Mutating a nanobody against heat shock protein 15

The target is heat shock protein 15 from Saprospirales, possibly a single domain of it: MDKVRVDKWLWSVRIFKSRTLASNACKKGHVRVDGQILKPSSFVKRGDLLEVRKNNFNMRFKVVDLIEKRVSAKLAEPCYEDHTPEEELNKFKAWFMNGRAAEFREKGAGRPTKRDRRQIDGFKEGDSMLEQLDWEEEE

The starting binder is a nanobody: QWQLVESGGGLVQAGGSLRLSCTASGFTINNYFLGWYRQTAGNEREWVAFIDLNGSADYADSVKGRFTISRDNAKNTVYLQMNSLKPEDTAVYYCAAANIASFRTSWGQGTPVTVSS

The predicted pose of the binder on its target:
């Protein structure tokens, strides 16, 4: 296998939780290779550097391996390398530090109470991008 | 099922050192931000240290210069080296991992650290 549809690949490696979401991201111009917008039916190949906009983050992923079925996180995550630029990673760092990461425990391990979701220390002055983050639950 | 498992906690005298480890299973840490939090009884969990997927680290002011976070992707493990420990460092320490690509997040169950004077 030497190419996979981009919408299928993004879903298969769990970058989007559904193929519909991946397809819609492509249609909105949020998925690019070499500055070119990819249609949902466009193909990706090993070595492609995908630019993906999701939740106000401009992410960048190198395609390492091709799969066309959605697999577990352990099998999906080796299929790409995260090449997101440092300035975008710093936006995510602020999200991580403010405790939004603490809200989403692994399913089956006991979800924290809503009190444990304290955003009290999560809103450091100057970091407004944290307001709208989309959390994806693992099943 | 994926999980994080902390180890290396225990009882240590003030001024001493401990090295915490946190090993992932069910996922690989390569594409994850990793961090340590701590919690004392009756208080909210507080952030201690963070390391991004490129190895860039940052620390809470209360631990700067004393604690060092590091990652070993080959061992699927994140570490917290804690030096010059103080009684106020007494807490349960939790590791956390977050993935920007899928917004996947995982938490450890915690490892207790007690620093006696």
């Amino acid at each position: 296998m030497d190419k996979v549809r981009v919408d299928k690949w993004l879903w298969s490696v769990r970058i989007f939780k559904s193929r519909t979401l991946a397809s819609n991201a492509c249609k909105k111009g949020h998925v690019r290779v070499d500055g070119q917008i990819l249609k949902p039916s466009s193909f990706v190949k090993r070595g492609d550097l995908l630019e993906v906009r999701k939740n106000n983050f401009n992410m960048r992923f190198k395609v390492v391996d091709l799969i066309e079925k959605r697999v577990s996180a352990k099998l999906a995550e080796p299929c790409y390398e995260d090449h997101t630029p440092e300035e975008e990673l710093n936006k995510f760092k602020a999200w991580f530090m403010n405790g939004r990461a603490a809200e989403f425990r692994e399913k089956g391990a006991g979800r924290p109470t809503k009190r444990d979701r304290r955003q009290i220390d999560g809103f450091k002055e100057g970091d407004s991008m944290l307001e709208q983050l989309d959390w994806e639950e693992e099943e | 099922q994926w999980q994080l498992v902390e180890s290396g906690g225990g009882l240590v005298q003030a001024g001493g050192s401990l090295r915490l480890s946190c090993t992932a299973s069910g996922f690989t840490i390569n594409n994850y931000f990793l961090g340590w939090y701590r919690q004392t009884a009756g208080n909210e969990r507080e952030w201690v240290a963070f390391i991004d997927l490129n190895g860039s680290a940052d620390y809470a002011d209360s631990v700067k210069g004393r604690f060092t976070i590091s990652r070993d992707n080959a061992k699927n493990t994140v570490y917290l080296q804690m030096n010059s420990l103080k009684p106020e460092d007494t807490a349960v320490y939790y590791c956390a991992a977050a993935n920007i690509a899928s917004f996947r997040t995982s938490w450890g169950q915690g490892t207790p650290v007690t620093v006696s004077s």

The site combines a hydrophobic surface, including target Phe57, Met59, Phe61, Leu89, Phe92 and Phe96, with a more polar stretch from Glu77 to Glu86. At the start, the binder's CDR3 loop covers much of the hydrophobic surface, CDR1 hydrogen-bonds along the polar stretch, and CDR2 lies against target Leu89 and Lys93. Residues are numbered sequentially along each chain, without an antibody numbering scheme.

All structures and changes in binding here come from computation, not from measurement. Each design mutates binder residues in the parent, meaning the best design so far.

1. What happens when Asn54 goes to Tyr in CDR2 and Ile100 to Met in CDR3? Prediction: the design scores above the parent. Asn54 only grazes the target, whereas Tyr54 rests on target Leu89 and hydrogen-bonds to the Thr84 backbone. Met100 keeps the isoleucine's contacts with target Phe57, Met59 and Phe92 and also reaches Thr84. Longer side chains may fill the site better, though neither mutation is tested alone. Both carry forward.

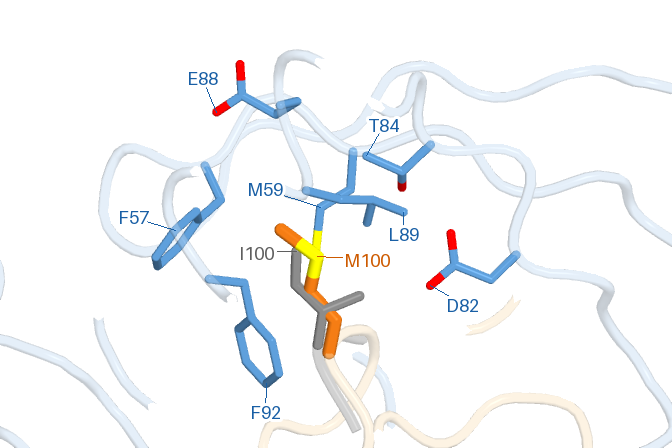
Ile100 to Met, with the old side chain gray, the new one orange, and target residues including Phe57, Met59, Thr84 and Phe92 blue. Each close-up shows one of several predicted models, with close polar atoms joined by dashes; the text counts only contacts that most of the models share.

2. Does it help to change Leu34 to Phe in CDR1 and Asn99 to Leu in CDR3? Prediction: the pair is expected to help. Position 34 makes only glancing contact with target Phe96 before and after. Leu99 gives up the asparagine's hydrogen bond to target Tyr80 and lies against Glu77. Shape may matter more here than that bond, or Phe34 may act within the nanobody's own fold. Both mutations join the parent.

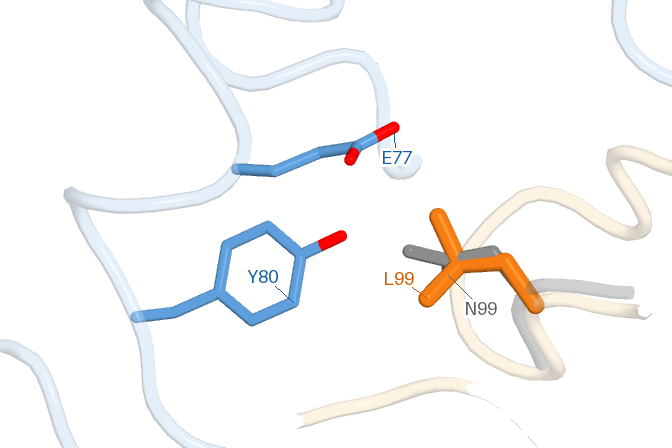
Asn99 to Leu beside target Glu77 and Tyr80.

3. How do Asp52 to Asn and Leu53 to Val in CDR2 fare with Ser102 to Tyr in CDR3? Prediction: the design scores far below the parent. Asn52 replaces a like-charge approach to target Glu86 with a hydrogen bond, but the shorter Val53 largely withdraws from target Asp82 and Leu89. Tyr102 loses the serine's contact with target Glu136 and finds no firm partner. The whole binder also shifts, making the cause hard to place. The parent stays.

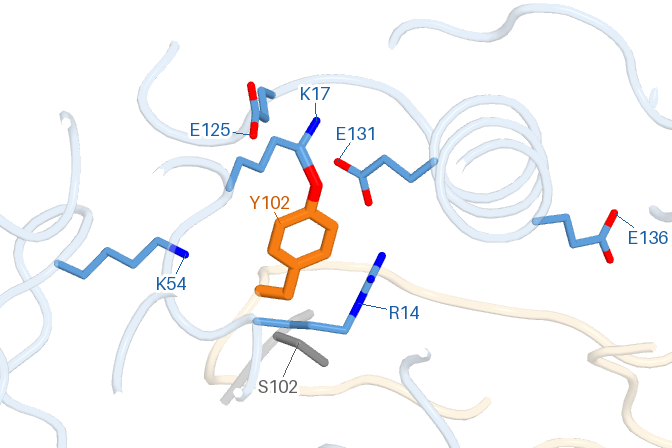
Ser102 to Tyr near target Arg14, Lys54, Glu131 and Glu136.

4. What about Ser56 to Asn in CDR2 with Arg104 to Leu in CDR3? Prediction: a loss in modelled binding. Ser56's hydrogen bond to target Glu86 disappears, as does Arg104's salt bridge to target Glu138. Leu104 meets target Leu130 instead, and the binder moves. A hydrophobic contact seems a poor exchange for polar bonds to these acidic residues, and neither mutation is kept.

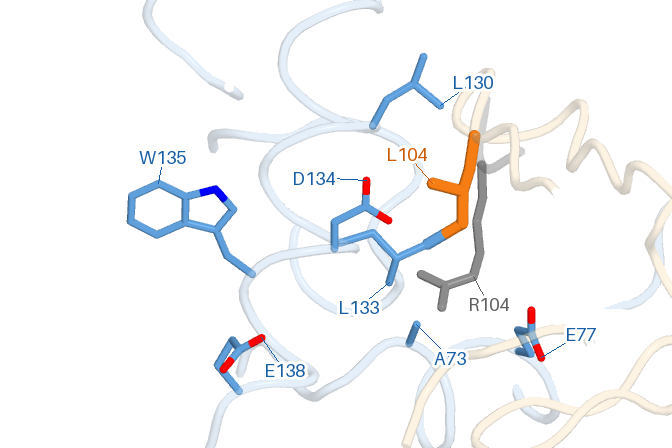
Arg104 to Leu with target Ala73, Leu130 and Glu138.

5. What follows from pairing Asp52 to Asn with Phe103 to Met in CDR3? Prediction: computed binding is essentially unchanged. Asn52 again hydrogen-bonds to target Glu86. Phe103 spans target Lys54, Asn55, Phe57, Met59, Phe92 and Leu133, while Met103 touches only Phe92 and Trp95. Relief of charge repulsion may offset the narrower packing, or both mutations may be close to neutral. The parent is retained.

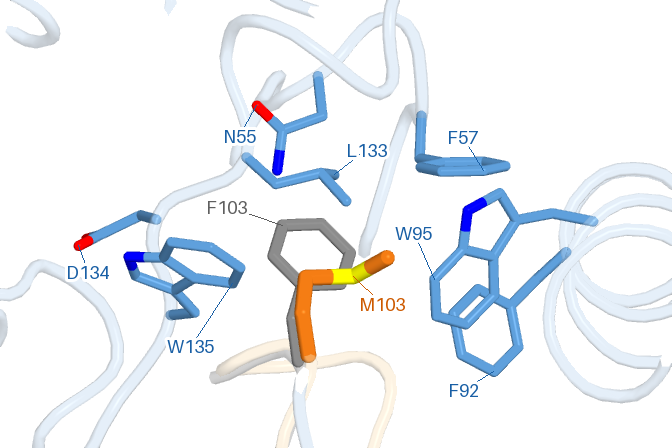
Phe103 to Met among target Asn55, Phe57, Phe92 and Trp95.

6. How does the binder respond to Leu53 to Lys and Met100 to Val? Prediction: the pair is expected to hurt badly. Lys53 leaves target Leu89 and scarcely reaches Asp82. Val100 touches target Leu89 and Phe92 but loses Phe57, Met59 and Thr84, probably because it is too short. Binder Asn31 also loses its hydrogen bonds to the target backbone at Tyr80 and Asp82. Both mutations are dropped.

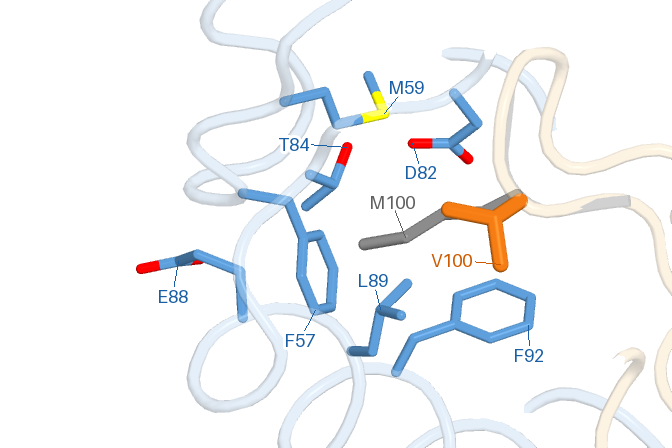
Met100 to Val among target Phe57, Met59, Thr84, Leu89 and Phe92.

7. What do Ala96 to Leu and Leu99 to Arg, both in CDR3, bring? Prediction: a large loss in computed binding. Arg99 forms salt bridges with target Glu77 and Glu136 and a hydrogen bond with Tyr80, while Leu96 keeps target Phe96 and adds target Ala101. Binder Phe103 does lose target Phe57, but the contacts hardly explain so large a drop. The parent stands.

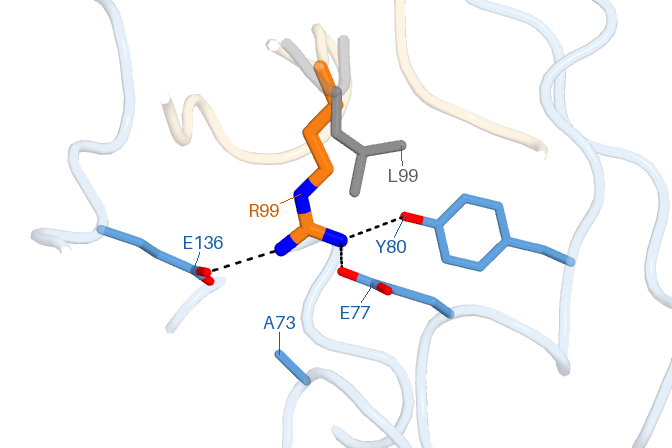
Leu99 to Arg beside target Glu77, Tyr80 and Glu136.

8. Where does Leu53 to Ile with Phe103 to Pro land? Prediction: it scores below the parent. Ile53 preserves the leucine's contacts with target Asp82 and Leu89. Pro103 touches only target Phe92 and Trp95, just as Met103 does in design 5. Since that design holds level, lost packing may not be the whole explanation: proline's rigid backbone or the different companion mutation could matter. Neither mutation carries forward.

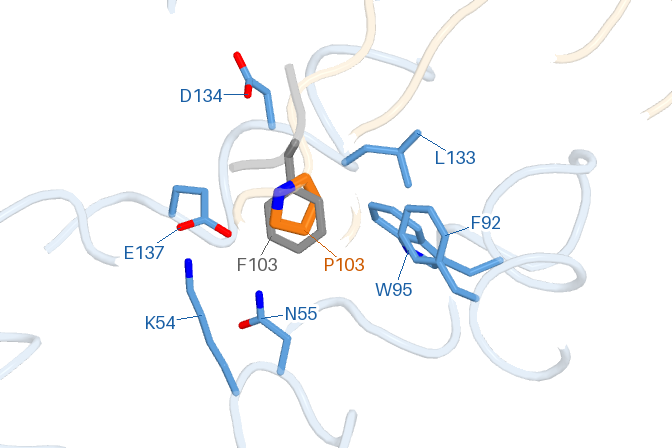
Phe103 to Pro near target Lys54, Asn55, Phe92 and Trp95.

9. What is the effect of Leu99 to Glu together with Arg104 to His? Prediction: modelled binding is reduced. Glu99 hydrogen-bonds to target Tyr80 but brings a negative charge close to Glu77. His104 has no lasting contact, so the salt bridge to target Glu138 is gone. Both mutations make CDR3 less positive, which plausibly suits this acidic region poorly. The parent remains.

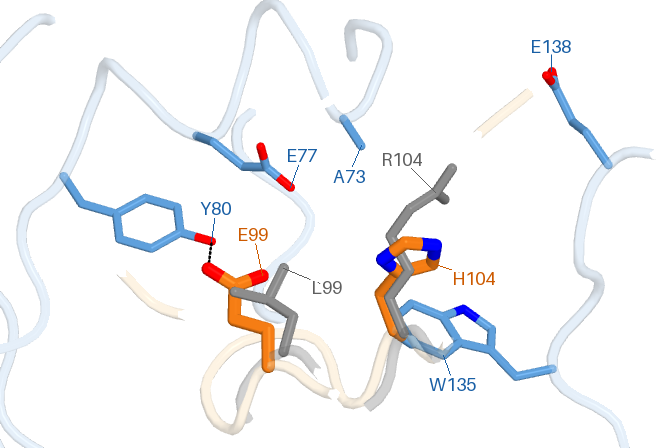
Leu99 to Glu and Arg104 to His with target Glu77, Tyr80 and Glu138.

10. How does a design with Tyr32 to Gly in CDR1, Tyr54 to Asn and Met100 to Val compare? Prediction: it scores far below the parent. Gly32 has no side chain to replace the tyrosine's packing and hydrogen bond with target Glu77. Asn54 loses the bond to the target's Thr84 backbone, and Val100 retains only target Phe92. Shrinking side chains in all three loops probably leaves the site underfilled. The design is set aside.

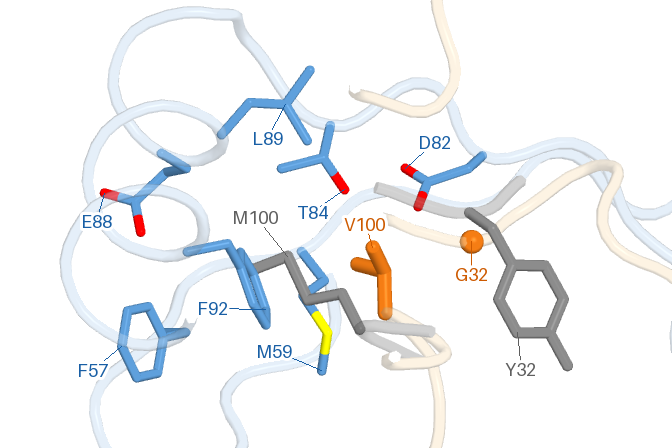
Met100 to Val and Tyr32 to Gly, with target Phe57, Met59, Thr84 and Phe92.

11. What comes of Gly26 to Tyr and Thr28 to Val in CDR1, plus Leu99 to Phe? Prediction: the combination is expected to be very damaging. Val28 gains target Lys74, but Tyr26 finds no stable partner and Phe99 only brushes target Glu77, Tyr80 and Phe92. The binder shifts, and its Tyr54 and Ser56 lose their hydrogen bonds to the target. The added bulk may be what unseats it. None of the mutations is kept.

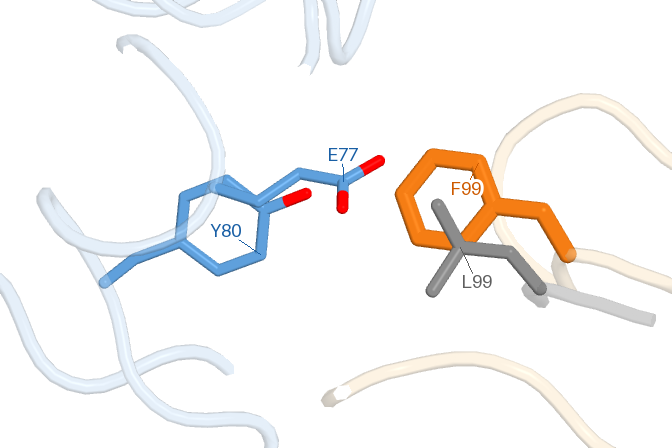
Leu99 to Phe beside target Glu77 and Tyr80.

12. What if Asn30 goes to Arg and Phe33 to Leu in CDR1, along with Ser102 to Tyr? Prediction: computed binding is improved. Unlike Asn30, Arg30 engages the target, forming a salt bridge with Glu81 and a hydrogen bond to the Asp82 backbone. Leu33 maintains contact with target Leu89 and Phe92. Tyr102 settles against target Arg14, Ile15, Glu77 and Tyr80, hydrogen-bonding to Tyr80 and the Val13 backbone. The same tyrosine makes little contact in design 3, so its value appears to depend on the accompanying mutations. All three enter the parent.

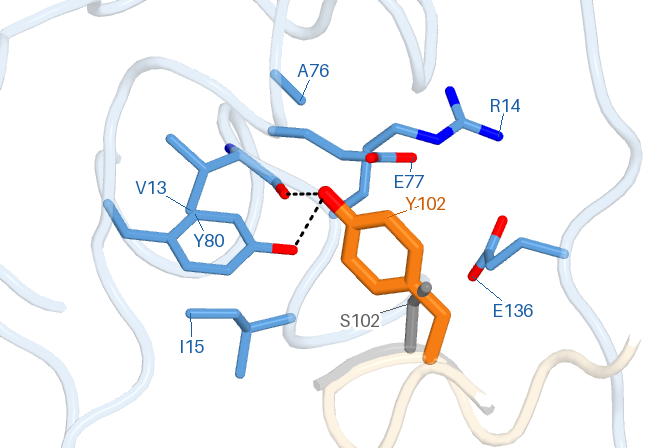
Ser102 to Tyr among target Val13, Arg14, Ile15, Glu77 and Tyr80.

13. How do Phe50 to Glu in CDR2 and Ala101 to Trp in CDR3 perform? Prediction: a large loss in modelled binding. Trp101 keeps target Phe61 and Tyr80 and adds Ile15, Lys54 and Met59, while position 50 trades target Lys93 for Met97. The binder is displaced, and its Arg30 loses the salt bridge to target Glu81. The big indole ring may win its contacts at the expense of CDR1. The parent is unchanged.

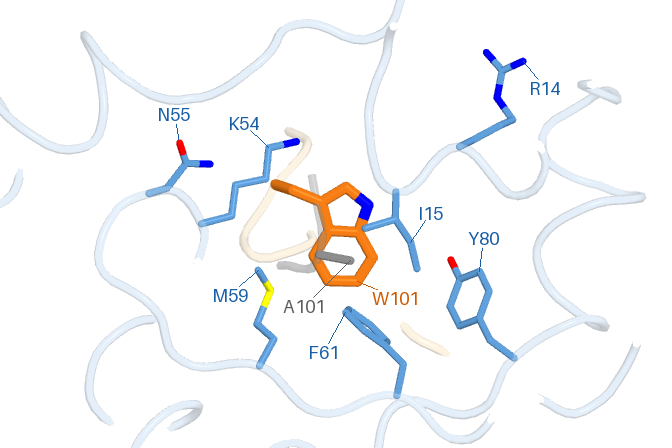
Ala101 to Trp near target Ile15, Lys54, Met59, Phe61 and Tyr80, with the old binder overlaid on the new pose.

14. What results from Arg30 to Asn, Tyr32 to Arg and Leu53 to Tyr? Prediction: the set is expected to hurt. Arg32 makes a salt bridge with target Glu77, and Tyr53 adds a hydrogen bond to target Asp82. However, Asn30 gives up the arginine's hold on target Glu81 and Asp82. Binder Arg104, which pairs with Glu77 in this parent, loses that bridge, perhaps through competition with Arg32. The mutations are discarded.

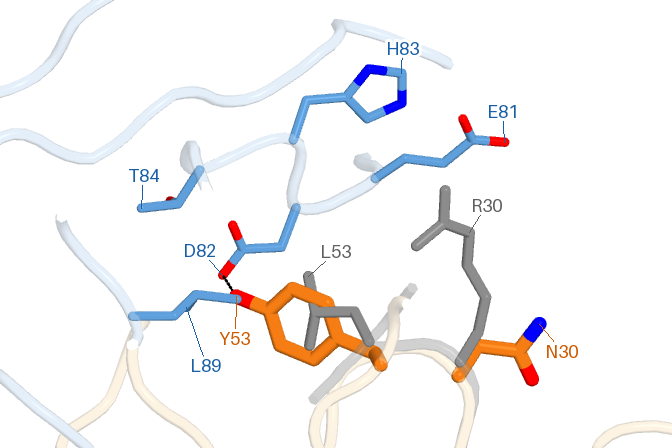
Leu53 to Tyr and Arg30 to Asn with target Glu81, Asp82 and Leu89.

15. Which way does Tyr54 to Gln with Arg104 to Leu go? Prediction: computed binding is sharply reduced. Gln54 loses the tyrosine's hydrogen bonds to the target backbone at His83 and Thr84, along with close packing against Glu86 and Leu89. Leu104 exchanges the salt bridge with target Glu77 for contacts with Met129, Leu130 and Leu133. As in design 4, the leucine's new contacts apparently fail to cover what is lost. The parent stays.

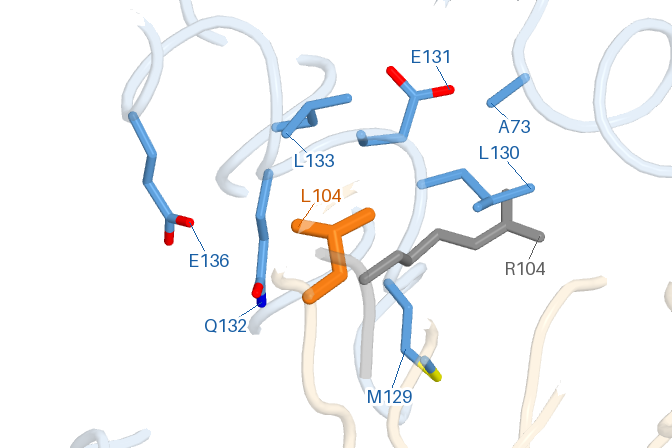
Arg104 to Leu near target Met129, Leu130 and Leu133.

16. Do Phe50 to Tyr and Leu99 to Ser make a difference? Prediction: the design scores below the parent. Tyr50 lies against target Lys93 just as phenylalanine does. Ser99 no longer contacts target Glu77, and binder Arg104 loses its salt bridge to the same residue. This points toward position 99, though the pair does not isolate it. Neither mutation is adopted.

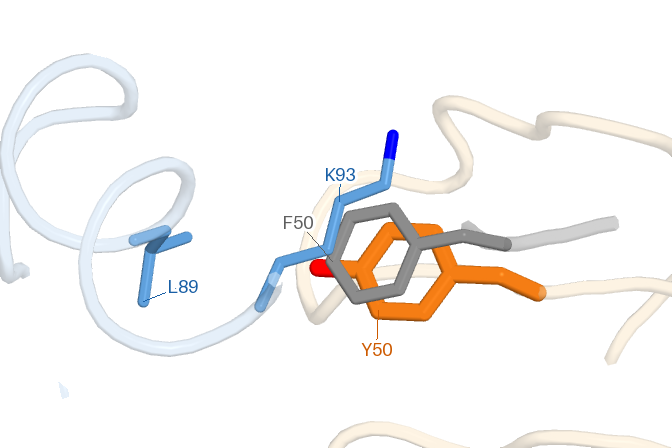
Phe50 to Tyr beside target Leu89 and Lys93.

17. What happens with Tyr102 to Ile, Phe103 to Asn and Thr105 to Asp, all in CDR3? Prediction: the trio is expected to be highly damaging. Ile102 keeps only target Arg14. Asn103 leaves the hydrophobic surface to hydrogen-bond with target Leu130 and Asp134, and Asp105 loses the threonine's contacts with target Phe96 and Arg100. The new polar bonds seem unable to replace so much packing, and the parent is kept.

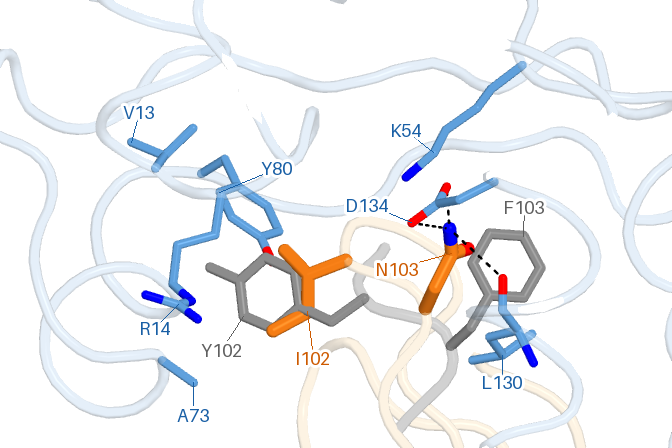
Tyr102 to Ile and Phe103 to Asn with target Arg14, Tyr80, Leu130 and Asp134.

18. How does Arg30 to Tyr fare alongside Thr105 to His? Prediction: modelled binding is reduced. Tyr30 still touches target Glu81, but its neutral ring cannot form the salt bridge, and the bond to the Asp82 backbone goes too. His105 stays on target Phe96 but loses the threonine's packing and hydrogen bond with Arg100. Contact alone seems a weak substitute for these polar bonds. Neither mutation carries forward.

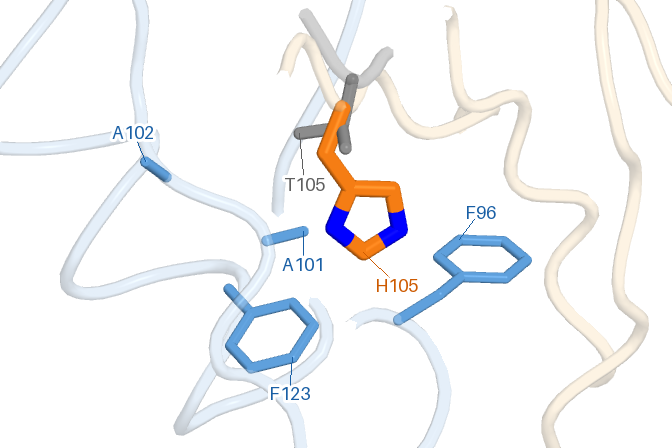
Thr105 to His near target Phe96, Ala101, Ala102 and Phe123, with the old binder overlaid on the new pose.

The best design overall is design 12, which scores far above the start and has a confidently predicted interface. It carries Asn30 to Arg, Phe33 to Leu, Leu34 to Phe, Asn54 to Tyr, Asn99 to Leu, Ile100 to Met and Ser102 to Tyr.

Its sequence is: QWQLVESGGGLVQAGGSLRLSCTASGFTIRNYLFGWYRQTAGNEREWVAFIDLYGSADYADSVKGRFTISRDNAKNTVYLQMNSLKPEDTAVYYCAAALMAYFRTSWGQGTPVTVSS

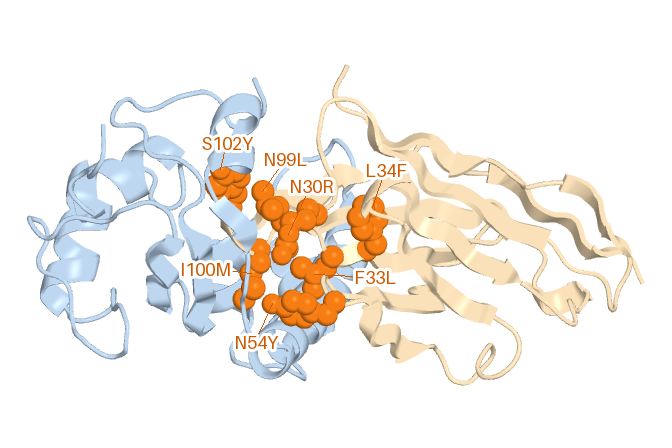
The final complex, with the target pale blue, the binder pale orange, and side chains that differ from the start as orange spheres.

What does this target want from a binder? Because mutations always come in groups here, preferences at single positions are inferences. Over target Phe57, Met59 and Phe92, the predictions favor long or aromatic hydrophobic side chains, namely binder Met100 and Phe103, although Met103 is tolerated alongside Asn52. They favor binder Leu53 against target Leu89 and binder Leu99 beside target Glu77. Along the polar stretch, they favor tyrosines at binder positions 32, 54 and 102, which both pack and hydrogen-bond, and arginines at 30 and 104 to meet target Glu81 and Glu77.

The predictions disfavor designs that shorten binder Met100, remove those tyrosines or arginines, add an acid beside target Glu77, or enlarge binder Ala96 or Ala101. Designs that shift the whole binder or break its Asn31 hydrogen bonds to the backbone of target Tyr80 and Asp82 also score lower, even when they gain contacts elsewhere.